Q: One aspartate in the target, a PspA-associated domain-containing protein from Bacillota, sits on a helix with a nanobody loop drawn up against it. What does it do in this pair?

Target: MIIRVLTEGQYRLDGNALAELDAMDDSLLDAVGAGDEQQFAERLRQVVELVQTRGKRIPDDELVESDLVIPAPDTTLEEARELFAGYPRNLR

Starting nanobody: QWQLVESGGGLVQAGGSLRLSCTASGFISRLNIMGWYRQTAGNEREWVAAITSGGSTFYADSVKGRFTISRDNAKNTVYLQMNSLKPEDTAVYYCAARKFGLIISPSGEGYWGQGTPVTVSS

A model of the two together, with the target as the first chain:
């Protein structure tokens, strides 16, 4: 599985990390629901740390498509709410 | 067999209430995020509300305090209780499901129901 952390790069993770990512997405959403900016920032940092420590960095000169994209580490709570609401898929 | 099925739409007077239901089947029932969007003629779909499998709820500002989303995990069903309805709430309401809330899938992995029309008369 190939994961991009915006502004940080691409990482290859095995399937064992995917379940932790699911739990961490829930934890991020809980912080968004609570409206707690500092809690959100800390939990986003933990998600990025998981990817960077459990993953193997893919060299920047290797052209691969990402399976998943994680928001930049400095994403604000307000930006996260817009990402959640904006859901950038083909919604037709 | 992978389906989201909405029900409960109809015609209602302003100030009235409706309850929408959405039942997921197959692997869609295991996706973390379920929610509702609505669409009026000539406009893009507008997000309304969402609920996680853990029970966290989110609302668009335009419906906050009037609409309540809830979930029955045993039935794989999500409900939207719509109170104090206004003519501006008139739309086709779509149930949707996806795996992640803030993590983005570039392939655009999301699943949609066929929609249930709601008309609020003045």
């Amino acid at each position: 599985m190939i994961i991009r952390v915006l502004t940080e790069g691409q990482y290859r993770l095995d399937g064992n990390a995917l379940a932790e990512l699911d739990a961490m997405d829930d934890s991020l959403l809980d912080a968004v629901g609570a409206g707690d900016e500092q809690q959100f920032a800390e939990r986003l940092r933990q998600v990025v740390e998981l990817v960077q420590t459990r993953g193997k960095r893919i060299p920047d000169d290797e052209l691969v498509e990402s399976d998943l994209v994680i928001p930049a580490p400095d994403t604000t709570l307000e930006e996260a709410r817009e990402l959640f609401a904006g859901y950038p898929r083909n919604l037709r | 067999q992978w389906q989201l099925v909405e029900s409960g739409g109809g015609l209602v007077q302003a100030g009235g209430s409706l309850r929408l239901s959405c039942t997921a089947s197959g692997f869609i029932s295991r996706l973390n995020i379920m929610g509702w969007y609505r669409q009026t003629a000539g406009n893009e779909r507008e997000w309304v509300a969402a609920i996680t499998s853990g029970g966290s709820t989110f609302y668009a500002d335009s419906v906050k305090g009037r609409f309540t989303i809830s979930r029955d995990n045993a039935k794989n069903t999500v409900y939207l209780q719509m109170n104090s309805l206004k003519p501006e709430d008139t739309a086709v309401y779509y149930c949707a499901a996806r795996k992640f809330g803030l993590i983005i899938s570039p392939s655009g992995e999301g699943y949609w129901g066929q929609g249930t029309p709601v008309t609020v008369s003045s």

A: That is target Asp25, which hydrogen-bonds to the backbone of nanobody Gly101, Leu102 and Ile103 in CDR3. Acidic and hydrophobic target residues surround it. The structures and effects on binding are a prediction model's presumably sensible guesses, not measurements. Numbering runs sequentially along each chain, with no antibody scheme, and all mutations are in the nanobody. Each design is compared with the template, the best one so far.

Q: What does p.Leu102Tyr do in CDR3?

A: It comes out far behind in the prediction. Leu102 nestles among target Leu28, Leu29, Ala80 and Phe84, whereas the tyrosine design cannot be placed reliably. A larger ring with a polar tip probably fits this hydrophobic pocket poorly.

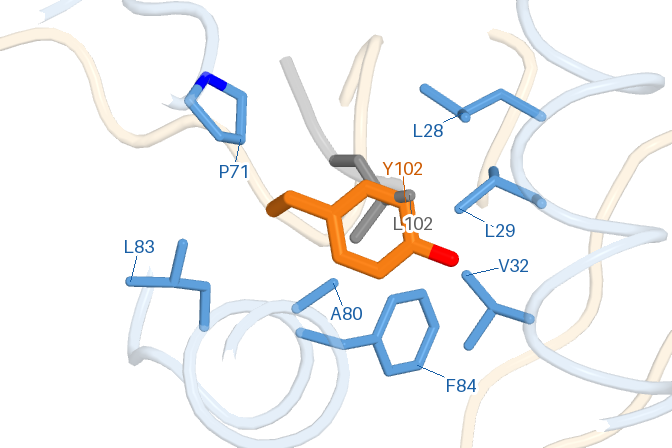
The p.Leu102Tyr site, with the old side chain gray, the new one orange, and target residues including Leu28, Leu29 and Phe84 blue. Here and below, any dashes link polar atoms that lie close in one sampled model; some don't hold up in repeat predictions, and the text doesn't count them.

Q: And p.Phe100Lys, in the same loop?

A: That scores far below the template. Phe100 lies against target Asp22, Asp25 and Leu68, and with lysine no dependable binding geometry emerges. A positive charge might seem suited to those aspartates, but the broad ring apparently matters more.

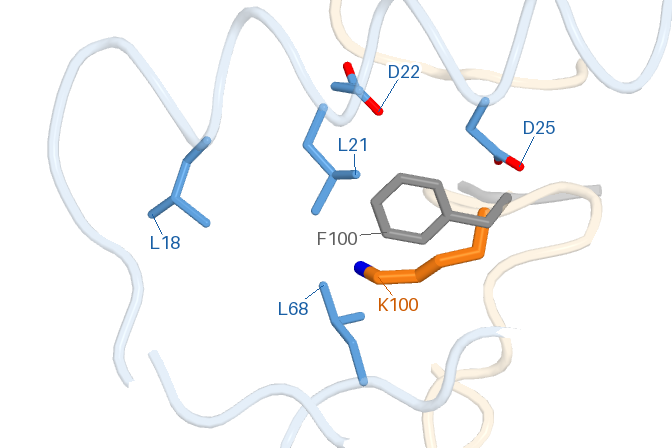
Mutation p.Phe100Lys beside target Asp22, Asp25 and Leu68.

Q: What about p.Asn32Gly/p.Phe100Gln?

A: The design falls far behind in the prediction, and its placement is uncertain. It removes both the ring and the CDR1 side chain that hydrogen-bonds to target Asp26, so the cost cannot be assigned to either alone.

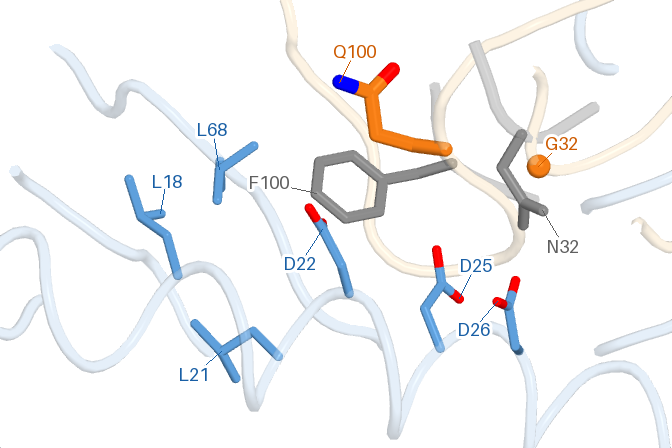
Mutations p.Asn32Gly/p.Phe100Gln near target Asp22, Asp26 and Leu68.

Q: How does p.Pro106Leu/p.Gly108Tyr fare, further along CDR3?

A: It scores about level with the template, which stays. Leu106 keeps proline's contact with target Val69, reaches Ser66 and Asp67, and pairs its backbone with that of Asp67. Tyr108, like the glycine, finds no lasting partner, and nanobody Leu102 loses target Phe84. Gains and losses may cancel.

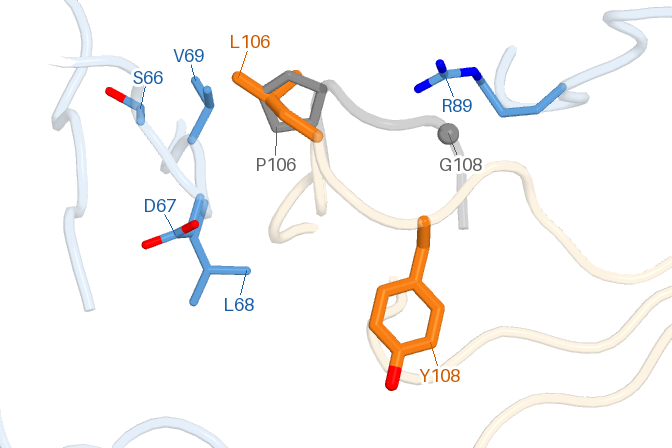
Mutations p.Pro106Leu/p.Gly108Tyr with target Ser66, Asp67, Val69 and Arg89.

Q: What happens with p.Arg98Leu/p.Leu102Arg/p.Gly108Gln?

A: These CDR3 mutations are predicted to destabilize the complex greatly, leaving no trustworthy arrangement. In the template, Arg98 rests on target Phe84 and Tyr87, while Gly108 has no stable contact. Putting a charge into Leu102's hydrophobic pocket is a plausible cause, though it is not isolated.

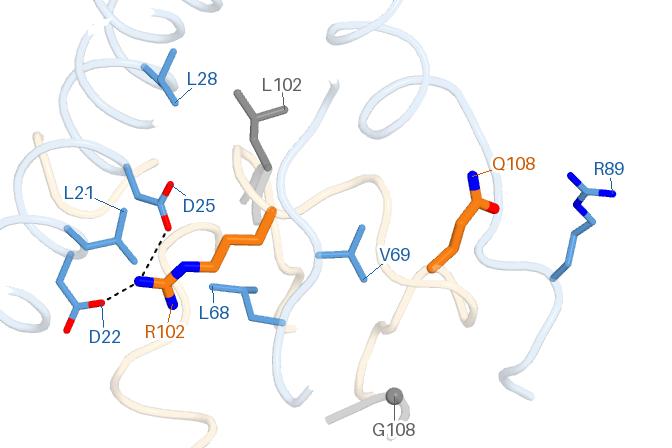
Mutations p.Leu102Arg/p.Gly108Gln with target Asp25, Leu28 and Arg89.

Q: And p.Asn32Lys/p.Ser105Leu?

A: The prediction is about even, so neither is kept. Lys32 replaces a hydrogen bond to target Asp26 with salt bridges to Asp22, Asp25 and Asp26. In CDR3, Leu105 settles on target Leu68, which serine only grazes. Meanwhile CDR2 loses contacts with target Leu29, Asp30 and Phe84, perhaps offsetting those gains.

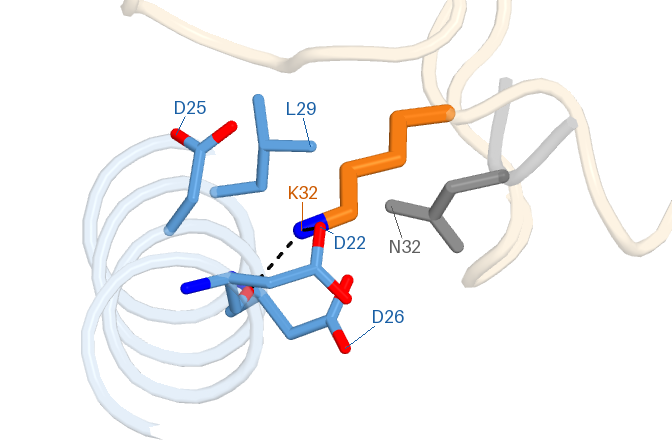
Mutation p.Asn32Lys facing target Asp22, Asp25 and Asp26.

Q: What does p.Ser56Tyr do in CDR2?

A: It comes out ahead in the prediction and becomes the template. Serine's hydrogen bond to target Asp30 gives way to a ring lying over Asp30, Gly33 and Ala34, where small residues probably leave room on the helix. Nanobody Arg30 also gains salt bridges to target Asp22 and Asp26.

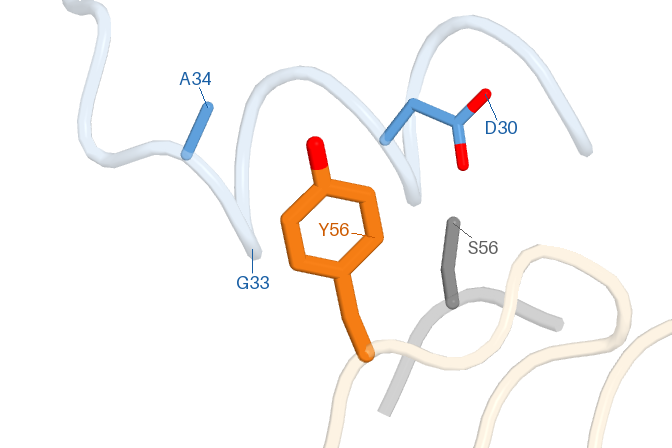
Mutation p.Ser56Tyr against target Asp30, Gly33 and Ala34.

Q: How about p.Gly101Asp in CDR3?

A: It scores far below the template, with no convincing fit. The Gly101 backbone bonds to target Asp25, so an aspartate here probably brings both crowding and charge repulsion.

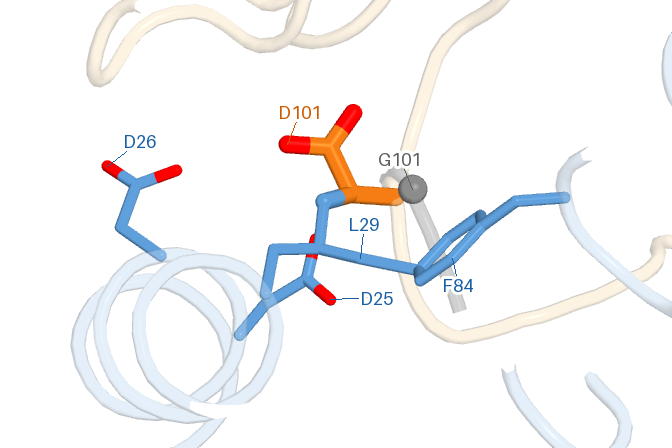
Mutation p.Gly101Asp near target Asp25, Asp26 and Leu29.

Q: And p.Arg30Ser in CDR1?

A: This scores above the template and is carried forward. Arginine's salt bridges to target Asp22 and Asp26 disappear, and serine makes no persistent contact in return. The contacts do not explain the gain.

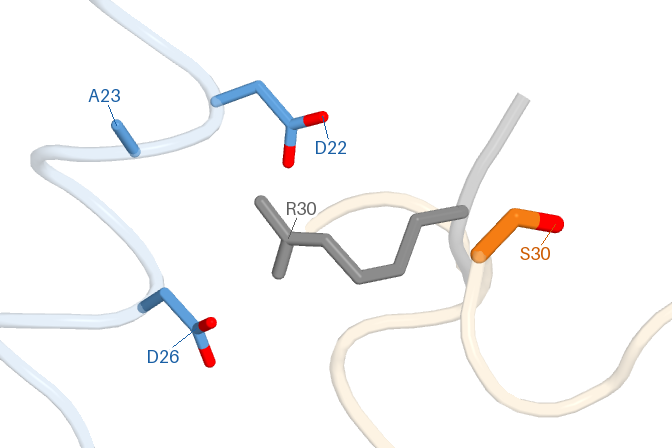
Mutation p.Arg30Ser with target Asp22, Ala23 and Asp26.

Q: What comes of p.Tyr56Ser?

A: The reversal comes out behind in the prediction, so Tyr56 stays. Serine recovers its hydrogen bond to target Asp30 but uncovers Gly33 and Ala34. Again, covering this patch seems worth more than that bond.

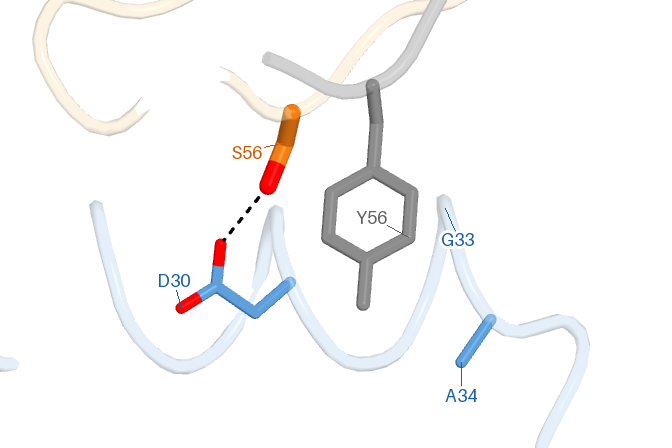
Mutation p.Tyr56Ser beside target Asp30, Gly33 and Ala34.

Q: What about p.Phe100Tyr?

A: It is predicted to destabilize the complex severely. The ring still meets target Asp22, Asp25 and Leu68 and adds a hydrogen bond to Asp22, but no longer touches Leu18. Nanobody Asn32 also loses a bond to target Asp22. The hydroxyl may be unwelcome near the leucines, or may compete for that aspartate.

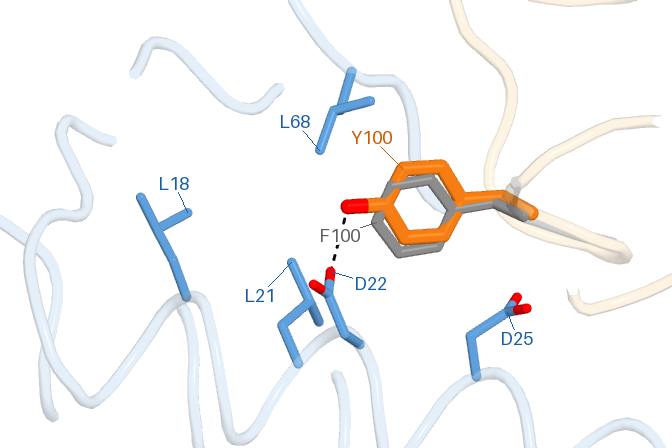
Mutation p.Phe100Tyr among target Leu18, Asp22 and Leu68.

Q: How does p.Ile33Val/p.Tyr56Asp compare?

A: It scores below the template. Val33 in CDR1 keeps isoleucine's contact with target Phe84. Asp56 gives up the ring's packing and sets a negative charge near target Asp30, which makes it the likelier cause.

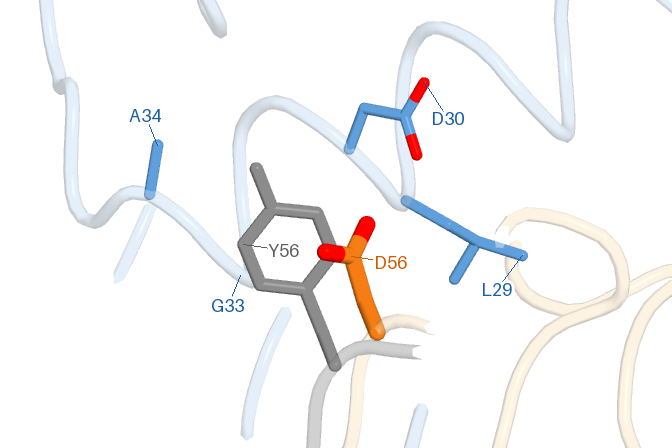
Mutation p.Tyr56Asp near target Asp30, Gly33 and Ala34.

Q: And p.Tyr56Arg/p.Arg98Lys/p.Lys99Ala?

A: The prediction puts it far behind and settles on no reliable orientation. The design gives up the Tyr56 ring, Arg98's faint touch on target Phe84, and Lys99's salt bridge to target Asp22. Their separate costs are unknown.

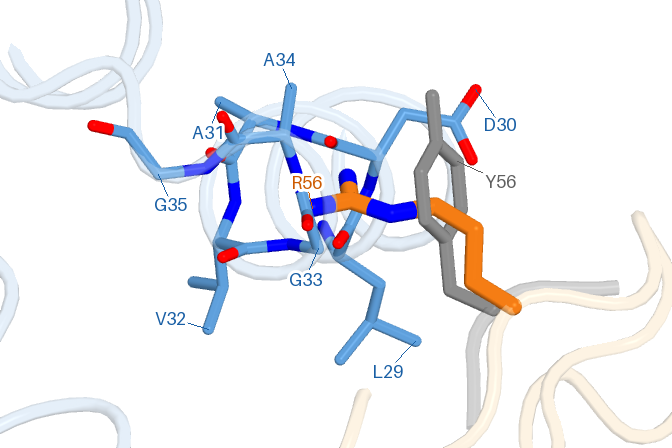
Mutation p.Tyr56Arg, with the variant laid onto the earlier design's pose, near target Asp30, Gly33 and Ala34.

Q: What does p.Leu102Ile/p.Gly110Ala do?

A: This CDR3 pair is predicted to stabilize the complex, and both enter the template. Ile102 keeps the backbone bond to target Asp25 and contacts with Leu28, Leu29 and Leu83, trading Ala80 for Pro71. Ala110 reaches target Pro88, where glycine has no steady contact, and framework Tyr37 gains a bond to the backbone of target Phe84. Either the altered branching or the added methyl could be responsible.

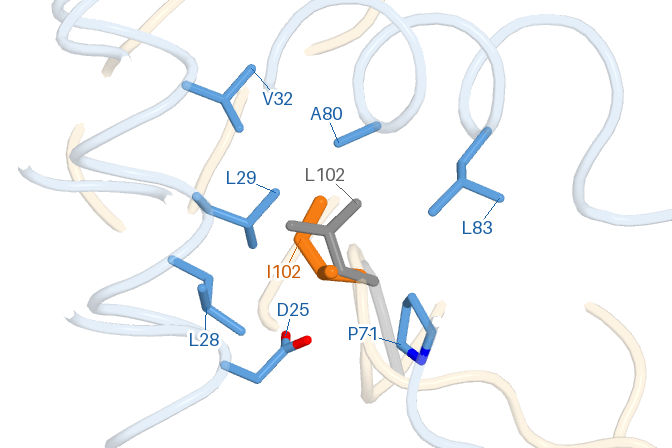
Mutation p.Leu102Ile among target Leu28, Leu29, Pro71 and Leu83.

Q: And p.Glu109Asp, nearby?

A: The prediction is essentially unchanged, and the template keeps glutamate. Neither acid holds a contact with the target, so shortening the side chain probably matters little.

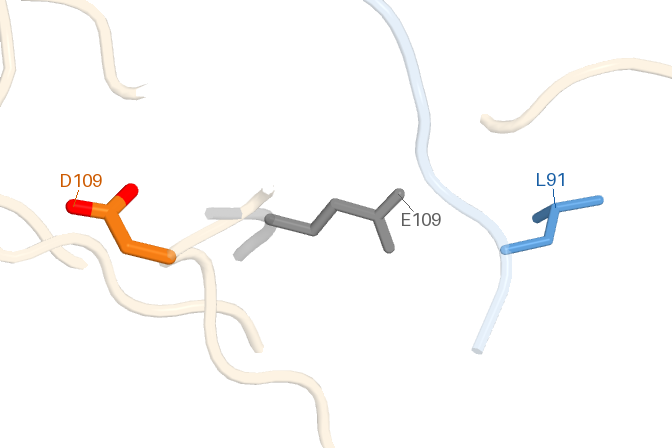
Mutation p.Glu109Asp with target Leu91.

Q: What happens with p.Phe100Trp/p.Ile102Leu?

A: It comes out behind in the prediction. Trp100 adds target Leu21 to phenylalanine's contacts, but Leu102 loses target Pro71 and Leu83 while regaining Ala80. Nanobody Asn32 and Tyr37 also lose bonds to the target backbone. The return to leucine may be the cost, though the pair does not isolate it.

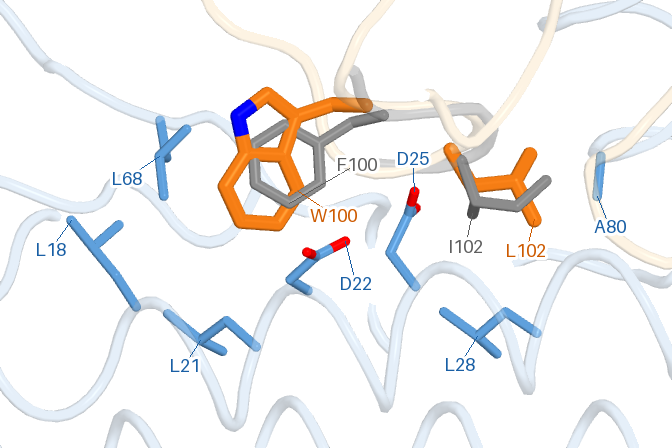
Mutations p.Phe100Trp/p.Ile102Leu with target Leu21, Leu28 and Ala80.

Q: How about p.Gly54Ala/p.Gly101Ile?

A: That design scores far below the template. Position 54 in CDR2 only brushes target Asp30 either way. Ile101 keeps the backbone bond to target Asp25 and presses on Asp25 and Leu28, but nanobody Asn32 and Ser53 lose bonds to target Asp22 and Asp26, respectively. Bulk at 101 may displace the neighboring loops.

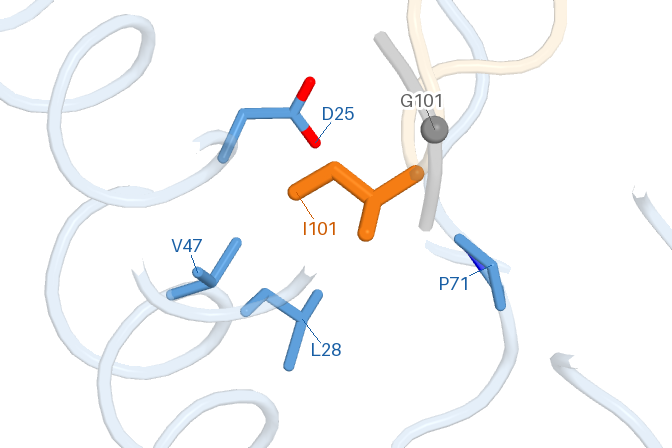
Mutation p.Gly101Ile, with the old binder laid onto the new pose, near target Asp25 and Leu28.

Q: And p.Phe100His/p.Ser105Asn?

A: A large destabilization is predicted. His100 hydrogen-bonds to target Asp22 and still touches Asp25 and Leu68, but loses Leu18. Asn105, like serine, merely skims target Asp67 and Leu68. The likeness to the Tyr100 design suggests that the smaller, more polar ring is the problem.

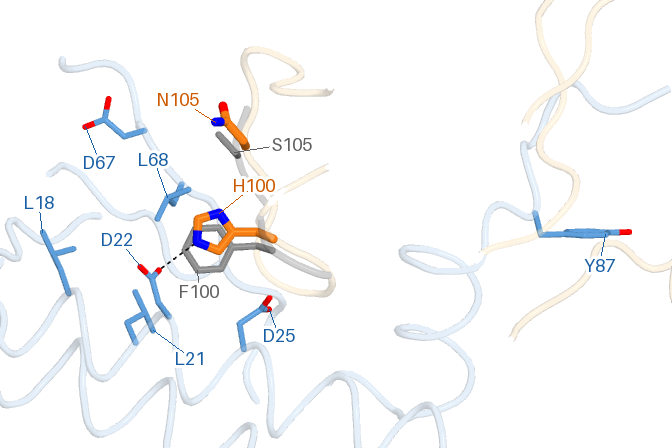
Mutations p.Phe100His/p.Ser105Asn with target Leu18, Asp22, Asp67 and Leu68.

Q: What does p.Asn32Lys/p.Phe100Trp/p.Glu109Asp do?

A: It scores above the template and replaces it. Lys32 keeps asparagine's bond to the backbone of target Asp22 and forms salt bridges with Asp22, Asp25 and Asp26, while nanobody Lys99 loses its own bridge. Trp100 retains target Leu18 and adds Leu21, and Asp109 still has no steady partner. Each mutation appears in an earlier design that fails to pull ahead, so the gain may depend on the combination or its background.

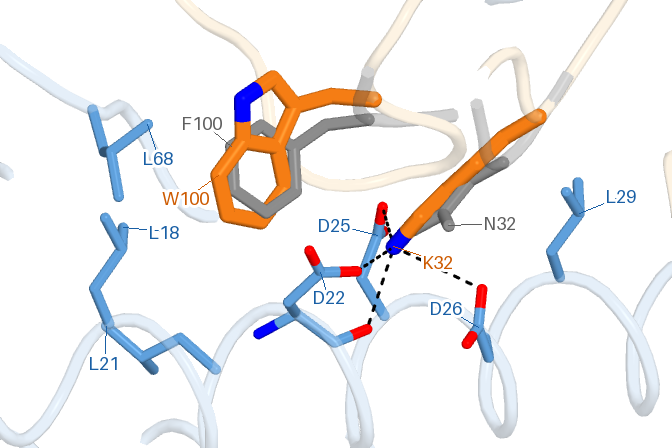
Mutations p.Asn32Lys/p.Phe100Trp among target Leu18, Leu21, Asp22, Asp25 and Asp26.

Q: Which design is best overall?

A: That one, which comes out far ahead of the start in the prediction, with a confidently modelled interface. It carries p.Arg30Ser/p.Asn32Lys/p.Ser56Tyr/p.Phe100Trp/p.Leu102Ile/p.Glu109Asp/p.Gly110Ala.

Its sequence: QWQLVESGGGLVQAGGSLRLSCTASGFISSLKIMGWYRQTAGNEREWVAAITSGGYTFYADSVKGRFTISRDNAKNTVYLQMNSLKPEDTAVYYCAARKWGIIISPSGDAYWGQGTPVTVSS

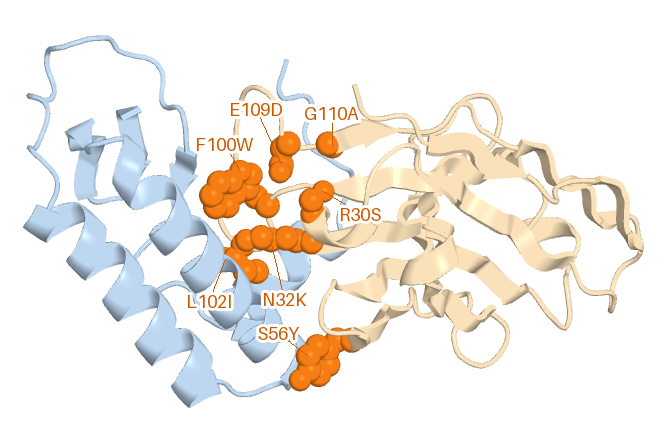
The whole final complex, with the target pale blue, the nanobody pale orange, and side chains that differ from the start as orange spheres.

Q: So what does this target want from a binder?

A: The predictions favor a CDR3 whose backbone bonds to target Asp25 through positions 101 to 103, and to the target's strand at Val69 through Ile104. Within that loop they favor a large, mostly nonpolar ring at 100, either phenylalanine or, alongside Lys32, tryptophan. Glycine suits 101, and an aliphatic residue suits 102, with isoleucine doing best in the company of Ala110.

Around that core, they favor tyrosine at 56 over target Gly33 and Ala34, asparagine or lysine at 32 facing the target's aspartates, and serine over arginine at 30. Nanobody Ile33 and Phe58 supply hydrophobic cover for target Phe84.

They disfavor lysine or tyrosine at 100, and probably glutamine and histidine too, along with bulk or charge at 101, tyrosine or probably arginine at 102, and loss of the ring at 56. An extra hydrogen bond or salt bridge is not in itself a sign of tighter predicted binding, especially when it costs hydrophobic packing.